# A nanobody against a fungal phosphatidylethanolamine-binding protein

## The covered surface

The nanobody covered a patch of helix, loop and strand on a phosphatidylethanolamine-binding protein (PEBP) from leotiomyceta, where arginines and small polar residues lay beside hydrophobic side chains. All structures and binding outcomes here were computed, and none was tested by experiment.

Target sequence: MASRQVHTAKQPTIALSTANASSTYLFIMMDLDVPAGGARSTLLHAMLQDFKASGSGGVLTSTATGPASYMGPAPPKETPAHPHHYVQVLFEQPAGFAVPATMQSAVRSRLGFNLANFVTAASLGAPVAGNYFTVTG

Starting nanobody: QVQLVESGGGLVQSGDSLRLSCTASGRTISNYQTGWYRQAPGKRRELVADIEDDGKIYYADSVKGRFTISRDNTKDTVYLQMNSLKPEDTAVYYCNALNLREARKYWGKGTQVTVSS

Folding the sequences together gives this model.
Amino acid sequence: MASRQVHTAKQPTIALSTANASSTYLFIMMDLDVPAGGARSTLLHAMLQDFKASGSGGVLTSTATGPASYMGPAPPKETPAHPHHYVQVLFEQPAGFAVPATMQSAVRSRLGFNLANFVTAASLGAPVAGNYFTVTG
Amino acid sequence: QVQLVESGGGLVQSGDSLRLSCTASGRTISNYQTGWYRQAPGKRRELVADIEDDGKIYYADSVKGRFTISRDNTKDTVYLQMNSLKPEDTAVYYCNALNLREARKYWGKGTQVTVSS
Repeated sequence: MASRQVHTAKQPTIALSTANASSTYLFIMMDLDVPAGGARSTLLHAMLQDFKASGSGGVLTSTATGPASYMGPAPPKETPAHPHHYVQVLFEQPAGFAVPATMQSAVRSRLGFNLANFVTAASLGAPVAGNYFTVTG
Repeated sequence: QVQLVESGGGLVQSGDSLRLSCTASGRTISNYQTGWYRQAPGKRRELVADIEDDGKIYYADSVKGRFTISRDNTKDTVYLQMNSLKPEDTAVYYCNALNLREARKYWGKGTQVTVSS
């Protein structure tokens, strides 16, 4: 457990080979496999705004720590073992982006976060990139 | 396992101040995200303010500049200082503590705040 937290405790480096220098990007990370009374729920692990291209390699950087600061994977040990799917999604960030008032509670509480509802409320387009990885507690 | 008890609610006039307190028992909450929600009759429960374990604070736009959240980890207590109260602030105010590592939320029973004009 501790060694897996160390490996993923820090925010990952984000790169987009197709990054547009004039665009700003929004990064979202979620655990899709949080136990919820016999079912699975979603936990928002990061929502980080204001990513911009920072030079070669398509690397994106941001100084923002929000609106939801990075929380590294730390899934519980389960019996039987259950891999948790961590999804990372990158969106082009709209001009004037702010968390919609109707989504403030969801972003702040993180548990039960619904990405489709957020995309609609925040007027985000289709994801420009996505990735996932698994961690087993 | 964590029990949250709110206090400080009451009936006040427009323009008055109140200070709400929420004390945790059963375990310390210094590493929890804690805050205040409110629910007016016929309305959805809404987030008023919260404070992350690292101290980062959020305020709803409707209360910015009037309300101040703070936390005293030595007393396991979170506070909401409510200044310049308006009738629109009338609601039951609920304390919330969120343990993100365990993916668990805890709620208090609420305290009524009523602001008359």

Numbering runs sequentially along each chain, without an antibody scheme. At the start, the target's Arg108 formed salt bridges with the nanobody's Asp50 and Glu52, lay against Leu47 and Tyr58, and hydrogen-bonded through its backbone to Gln33. In CDR3, Leu98 rested on the target's Ser109, Leu100 on Met71 and Arg110, and Lys105 on Leu111.

Each candidate carried mutations in the nanobody and was compared with its parent sequence, the best design up to that point.

## Around the target's Arg108

The Asp50→His, Leu98→Gly, Ala103→Ser candidate looked like a far worse binder than the parent sequence in prediction. No reliable pose emerged, so its contacts were unknown. Removing both a salt bridge to the target's Arg108 and the side chain covering Ser109 was a plausible cause.

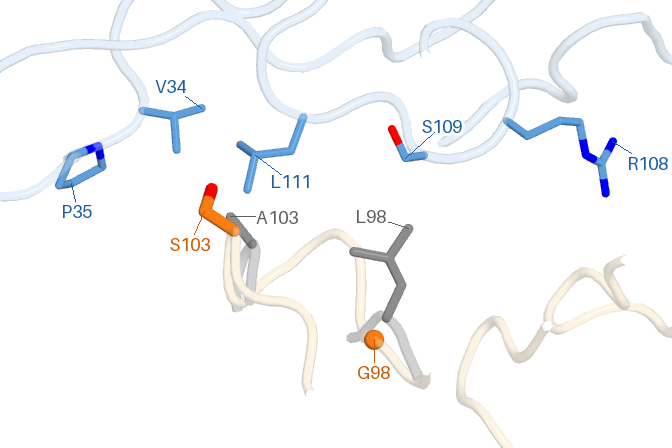
Ala103→Ser and Leu98→Gly overlaid on the parent's pose, with old side chains gray, new ones orange and the target's Val34, Ser109 and Leu111 blue. In every panel, a dashed line is a polar contact in that particular model; some don't hold up in repeat predictions, and the text doesn't count them.

Owing to Asp50→Gly and Tyr58→Arg, the modelled complex weakened. Glycine offered nothing in place of the salt bridge, and Arg58 brought a positive charge close to the target's Arg108, probably repelling it. The nanobody shifted, gaining CDR3 contacts but losing those of Gln33 and Leu47.

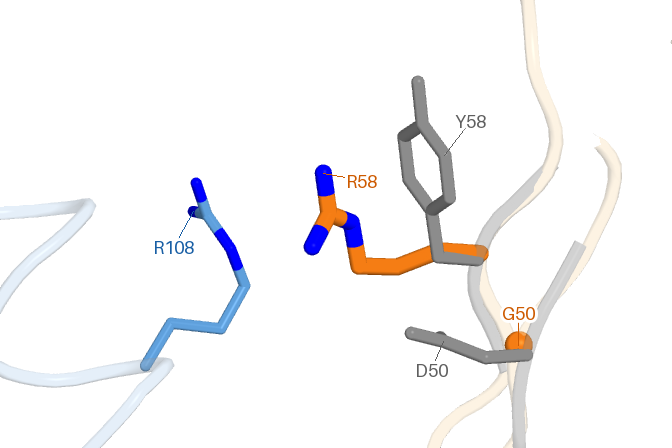
Tyr58→Arg and Asp50→Gly beside the target's Arg108, with the parent overlaid on the new pose.

In silico, affinity declined with Glu52→Gln and Arg101→Ser. Gln52 still lay against the target's Arg108 but could not form a salt bridge, and the pose moved. Position 101 only grazed the target before and after, making the lost charge at 52 the likelier explanation.

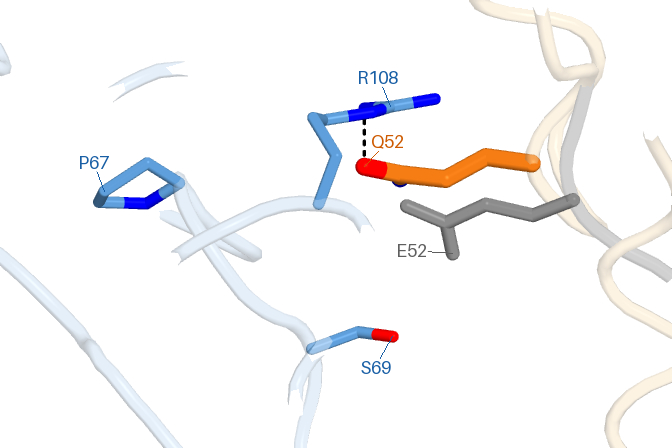
Glu52→Gln near the target's Pro67, Ser69 and Arg108.

There was reason to expect that Asp50→Ser, Glu52→Lys and Leu98→Gln made binding much weaker. The complex could not be modelled dependably. Both acidic partners of the target's Arg108 were gone, one replaced by a positive charge, and a polar amide stood where leucine had covered Ser109.

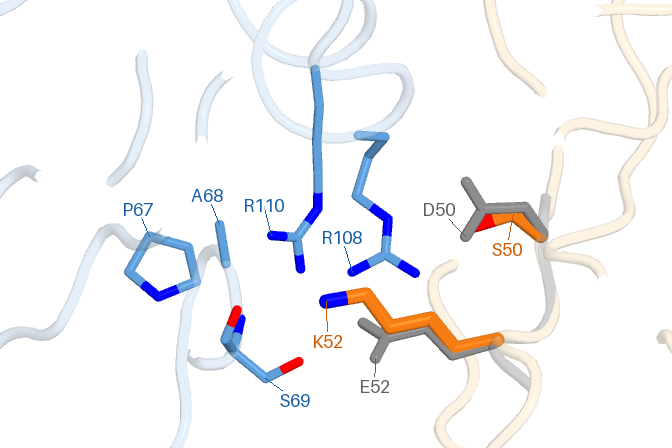
Glu52→Lys and Asp50→Ser overlaid on the parent's pose near the target's Ser69, Arg108 and Arg110.

## The helix and the patch around Met71

The candidate with Tyr58→Phe and Leu100→Phe looked like a far better binder in the model and became the parent sequence. Phe58 kept tyrosine's packing on the target's Gln104 and Arg108. Phe100 retained Met71 and Arg110 and also reached Leu43, Ser109 and Leu111. The broader ring probably covered this partly hydrophobic patch more fully, although neither mutation was tried alone.

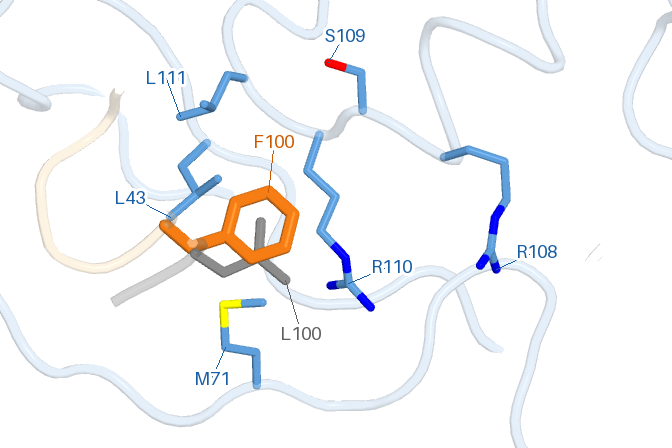
Leu100→Phe among the target's Leu43, Met71, Arg110 and Leu111.

With Leu98→Gly and Arg104→Tyr, the predicted complex weakened greatly and no trustworthy pose remained. The nanobody's Arg104 had merely brushed the target's Leu111, whereas Leu98 had packed on Ser109. Glycine may have left a gap and made CDR3 more flexible.

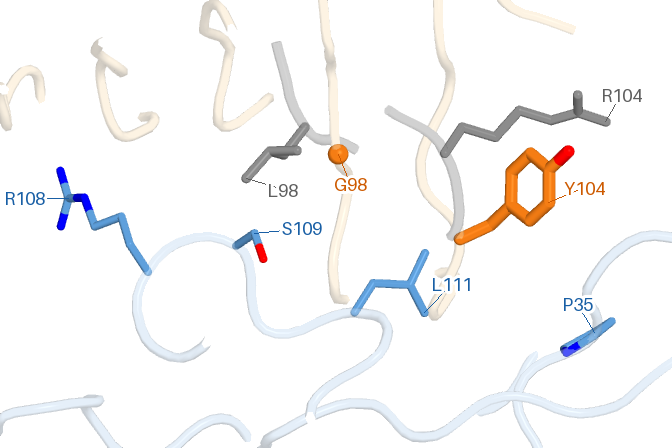
Leu98→Gly and Arg104→Tyr near the target's Pro35, Ser109 and Leu111.

Computed affinity fell steeply for the Phe58→Trp, Lys105→Arg candidate. Trp58 added a hydrogen bond to the target's Gln104, while Arg105 bonded to the Ser109 backbone in place of lysine's bonds to the Ser109 side chain and Leu111 backbone. Phe100 lost Ser109 and Leu111, but Glu52 gained Ser69 and Arg110. These exchanges did not readily explain so large a decline.

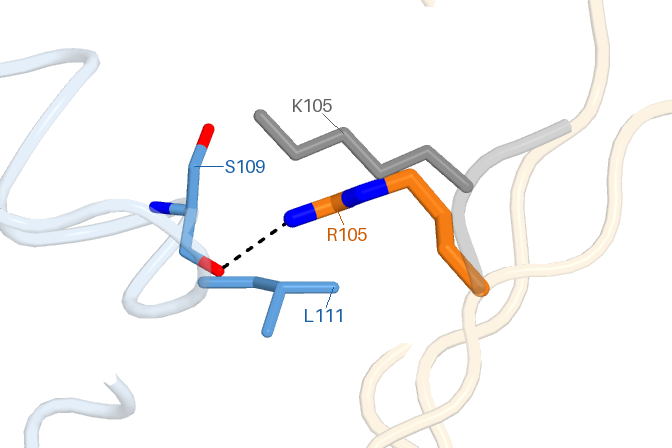
Lys105→Arg beside the target's Ser109 and Leu111.

Phe58→Thr, Phe100→Leu and Arg104→His were expected to make binding much weaker. The candidate had no credible placement on the target. Both phenylalanine rings had been removed, presumably leaving less surface to meet the target's Arg108 and the Met71 patch.

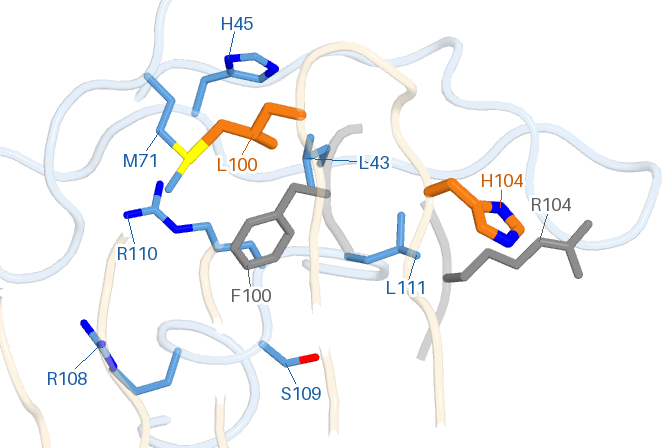
Phe100→Leu and Arg104→His near the target's Leu43, Met71, Arg110 and Leu111.

The Glu52→Arg, Lys56→Arg, Phe58→Leu candidate looked far worse as a predicted binder. Its position on the target was too uncertain to interpret. Lys56 had had little contact, so charge reversal beside the target's Arg108 and loss of the ring against it were the stronger suspects.

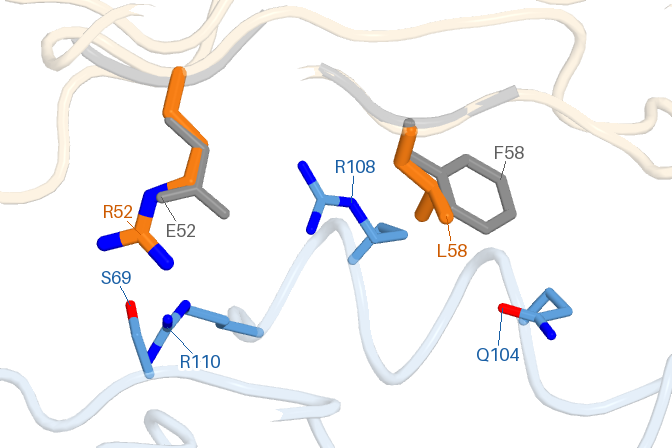
Glu52→Arg and Phe58→Leu overlaid on the parent's pose near the target's Gln104, Arg108 and Arg110.

## The Thr65–Met71 loop and Ser109

Owing to Asp53→Val, Lys56→Asn and Lys105→His, the modelled complex strengthened, and this candidate became the parent sequence. Val53 packed on the target's Met71, where aspartate had made no lasting contact. Asn56 hydrogen-bonded to Thr65 and Ser69, which suited an amide able to both donate and accept. His105 bonded to the side chain and backbone of Ser109 while still resting on Leu111. Elsewhere, Glu52 gained bonds to Ser69 and Gln33 to Arg110, though Leu98 and Phe100 left Ser109. No single mutation could be given the credit.

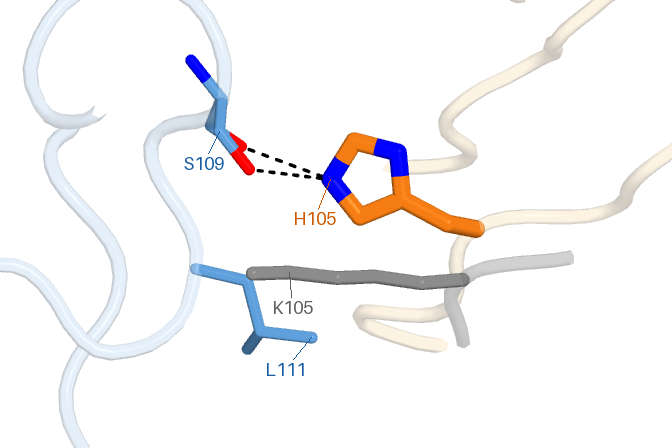
Lys105→His beside the target's Ser109 and Leu111.

In silico, Asn56→Leu with Phe58→Leu lowered affinity sharply. Leucine's side chain could not replace the hydrogen bonds to the target's Thr65 and Ser69, and a new backbone bond to Arg108 apparently did not compensate. Leu58 still met Arg108 but no longer packed on Gln104.

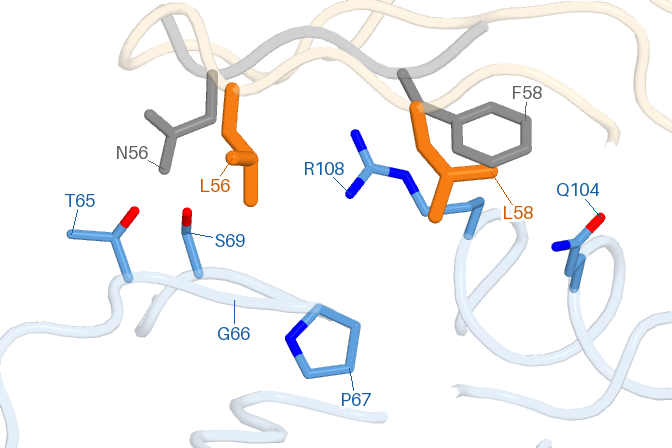
Asn56→Leu and Phe58→Leu near the target's Thr65, Ser69, Gln104 and Arg108.

There was reason to expect weaker binding from Glu102→Asp and His105→Lys. Neither acid at 102 held a persistent contact. Lys105 kept the packing and side-chain hydrogen bond but lost the bond to the target's Ser109 backbone, suggesting that histidine fitted better. That bond was unlikely to suffice by itself, since the earlier Arg105 had also made it.

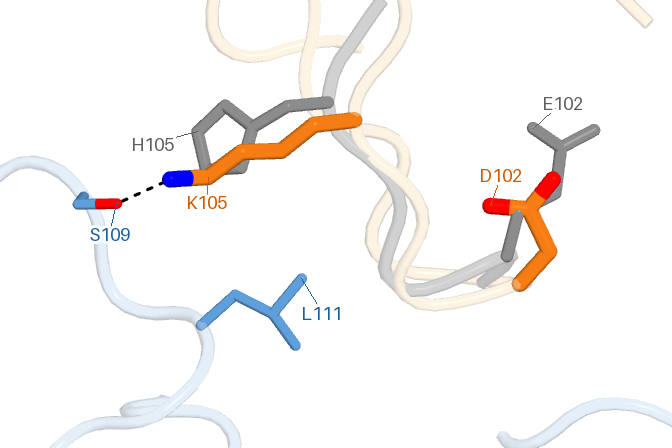
His105→Lys and Glu102→Asp, with the target's Ser109 and Leu111.

The candidate carrying Asn56→Ser, Phe58→Tyr and His105→Lys looked like a much poorer binder in prediction. Ser56, though polar, seemed too short to keep the bonds to the target's Thr65 and Ser69. Tyr58 packed only on Arg108, although it had reached Gln104 in the starting design, and Lys105 again lacked the Ser109 backbone bond.

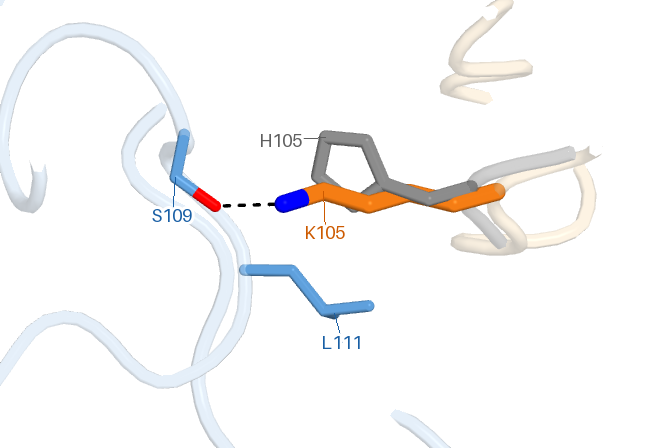
His105→Lys next to the target's Ser109 and Leu111.

## The rim of Arg108 and Arg110

With Ser30→Arg, Gln33→Asn and His105→Lys, the computed complex weakened. Position 30 stayed out of steady contact. The shorter Asn33 lost glutamine's hydrogen bonds to the target's Arg108 backbone and Arg110, and Lys105 repeated its loss at Ser109. Asn56 traded Ser69 for Arg108, while Glu52 gave up its Arg108 salt bridge.

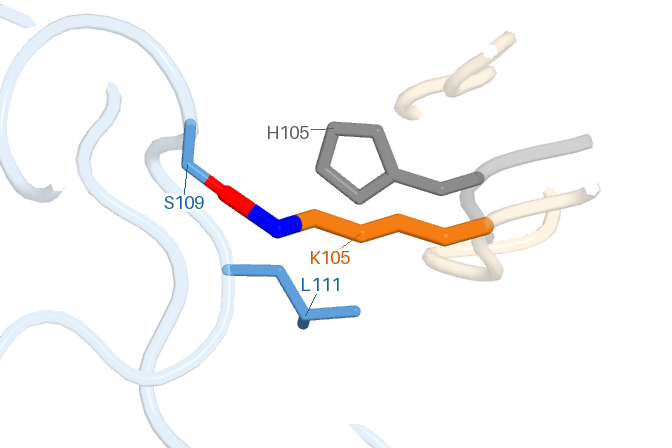
His105→Lys against the target's Ser109 and Leu111.

Predicted affinity declined greatly with Phe58→Leu, Leu98→Ile and Arg101→Pro. Leu58 again missed the target's Gln104, and Ile98 only skimmed Ser109, whereas leucine had packed on Arg110. Pro101 remained peripheral but may have constrained CDR3. Also lost were the contacts of Gln33 with Arg110, Val53 with Met71 and Asn56 with Ser69.

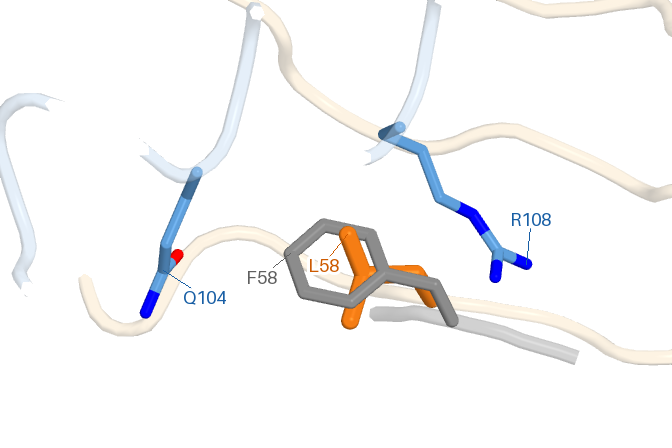
Phe58→Leu beside the target's Gln104 and Arg108.

Asp50→Leu, Leu98→Arg and Arg101→Lys were expected to make binding far weaker. No convincing pose was found. The mutations removed a salt bridge to the target's Arg108 and put a positive charge where leucine had met Arg110, both probably unfavorable on this basic surface.

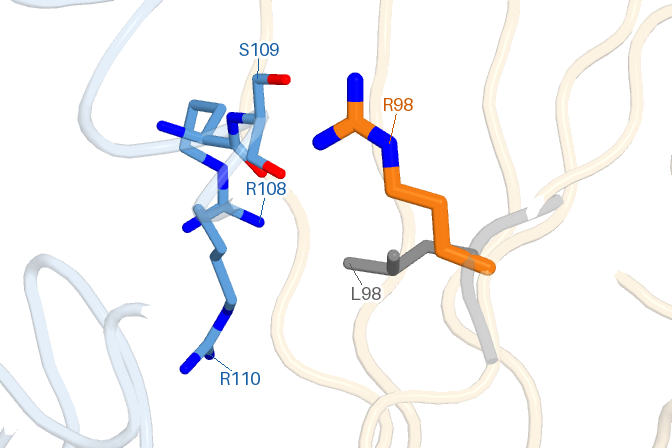
Leu98→Arg overlaid on the parent's pose near the target's Arg108, Ser109 and Arg110.

## The assembled interface

The best design carried Asp53→Val, Lys56→Asn, Tyr58→Phe, Leu100→Phe and Lys105→His. It was predicted to bind far better than the starting nanobody, with a confidently modelled interface.

Final nanobody: QVQLVESGGGLVQSGDSLRLSCTASGRTISNYQTGWYRQAPGKRRELVADIEVDGNIFYADSVKGRFTISRDNTKDTVYLQMNSLKPEDTAVYYCNALNFREARHYWGKGTQVTVSS

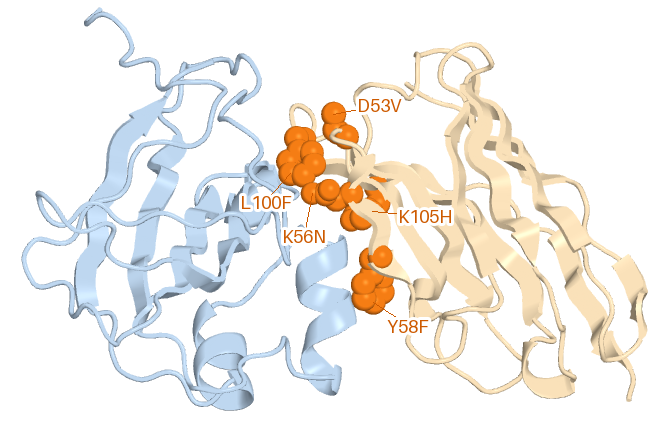
The whole final complex, with the target pale blue, the nanobody pale orange and side chains differing from the start as orange spheres.

The predictions favored surrounding the target's Arg108 with acids at nanobody positions 50 and 52, phenylalanine at 58 and glutamine at 33, with Glu52 and Gln33 also engaging Arg110. They favored hydrophobic cover from Phe100 on the target's Leu43 and Met71, Val53 on Met71 and Leu98 on Arg110. At the polar edges, they favored Asn56 against the target's Thr65 and Ser69, and His105 against Ser109 and Leu111.

The models argued against removing either acid, adding positive charge beside the two arginines, replacing Leu98, or putting a nonaromatic residue at 58; even tryptophan there appeared only in a poorer candidate. Because the mutations always came in groups, these preferences remained inferences about individual positions.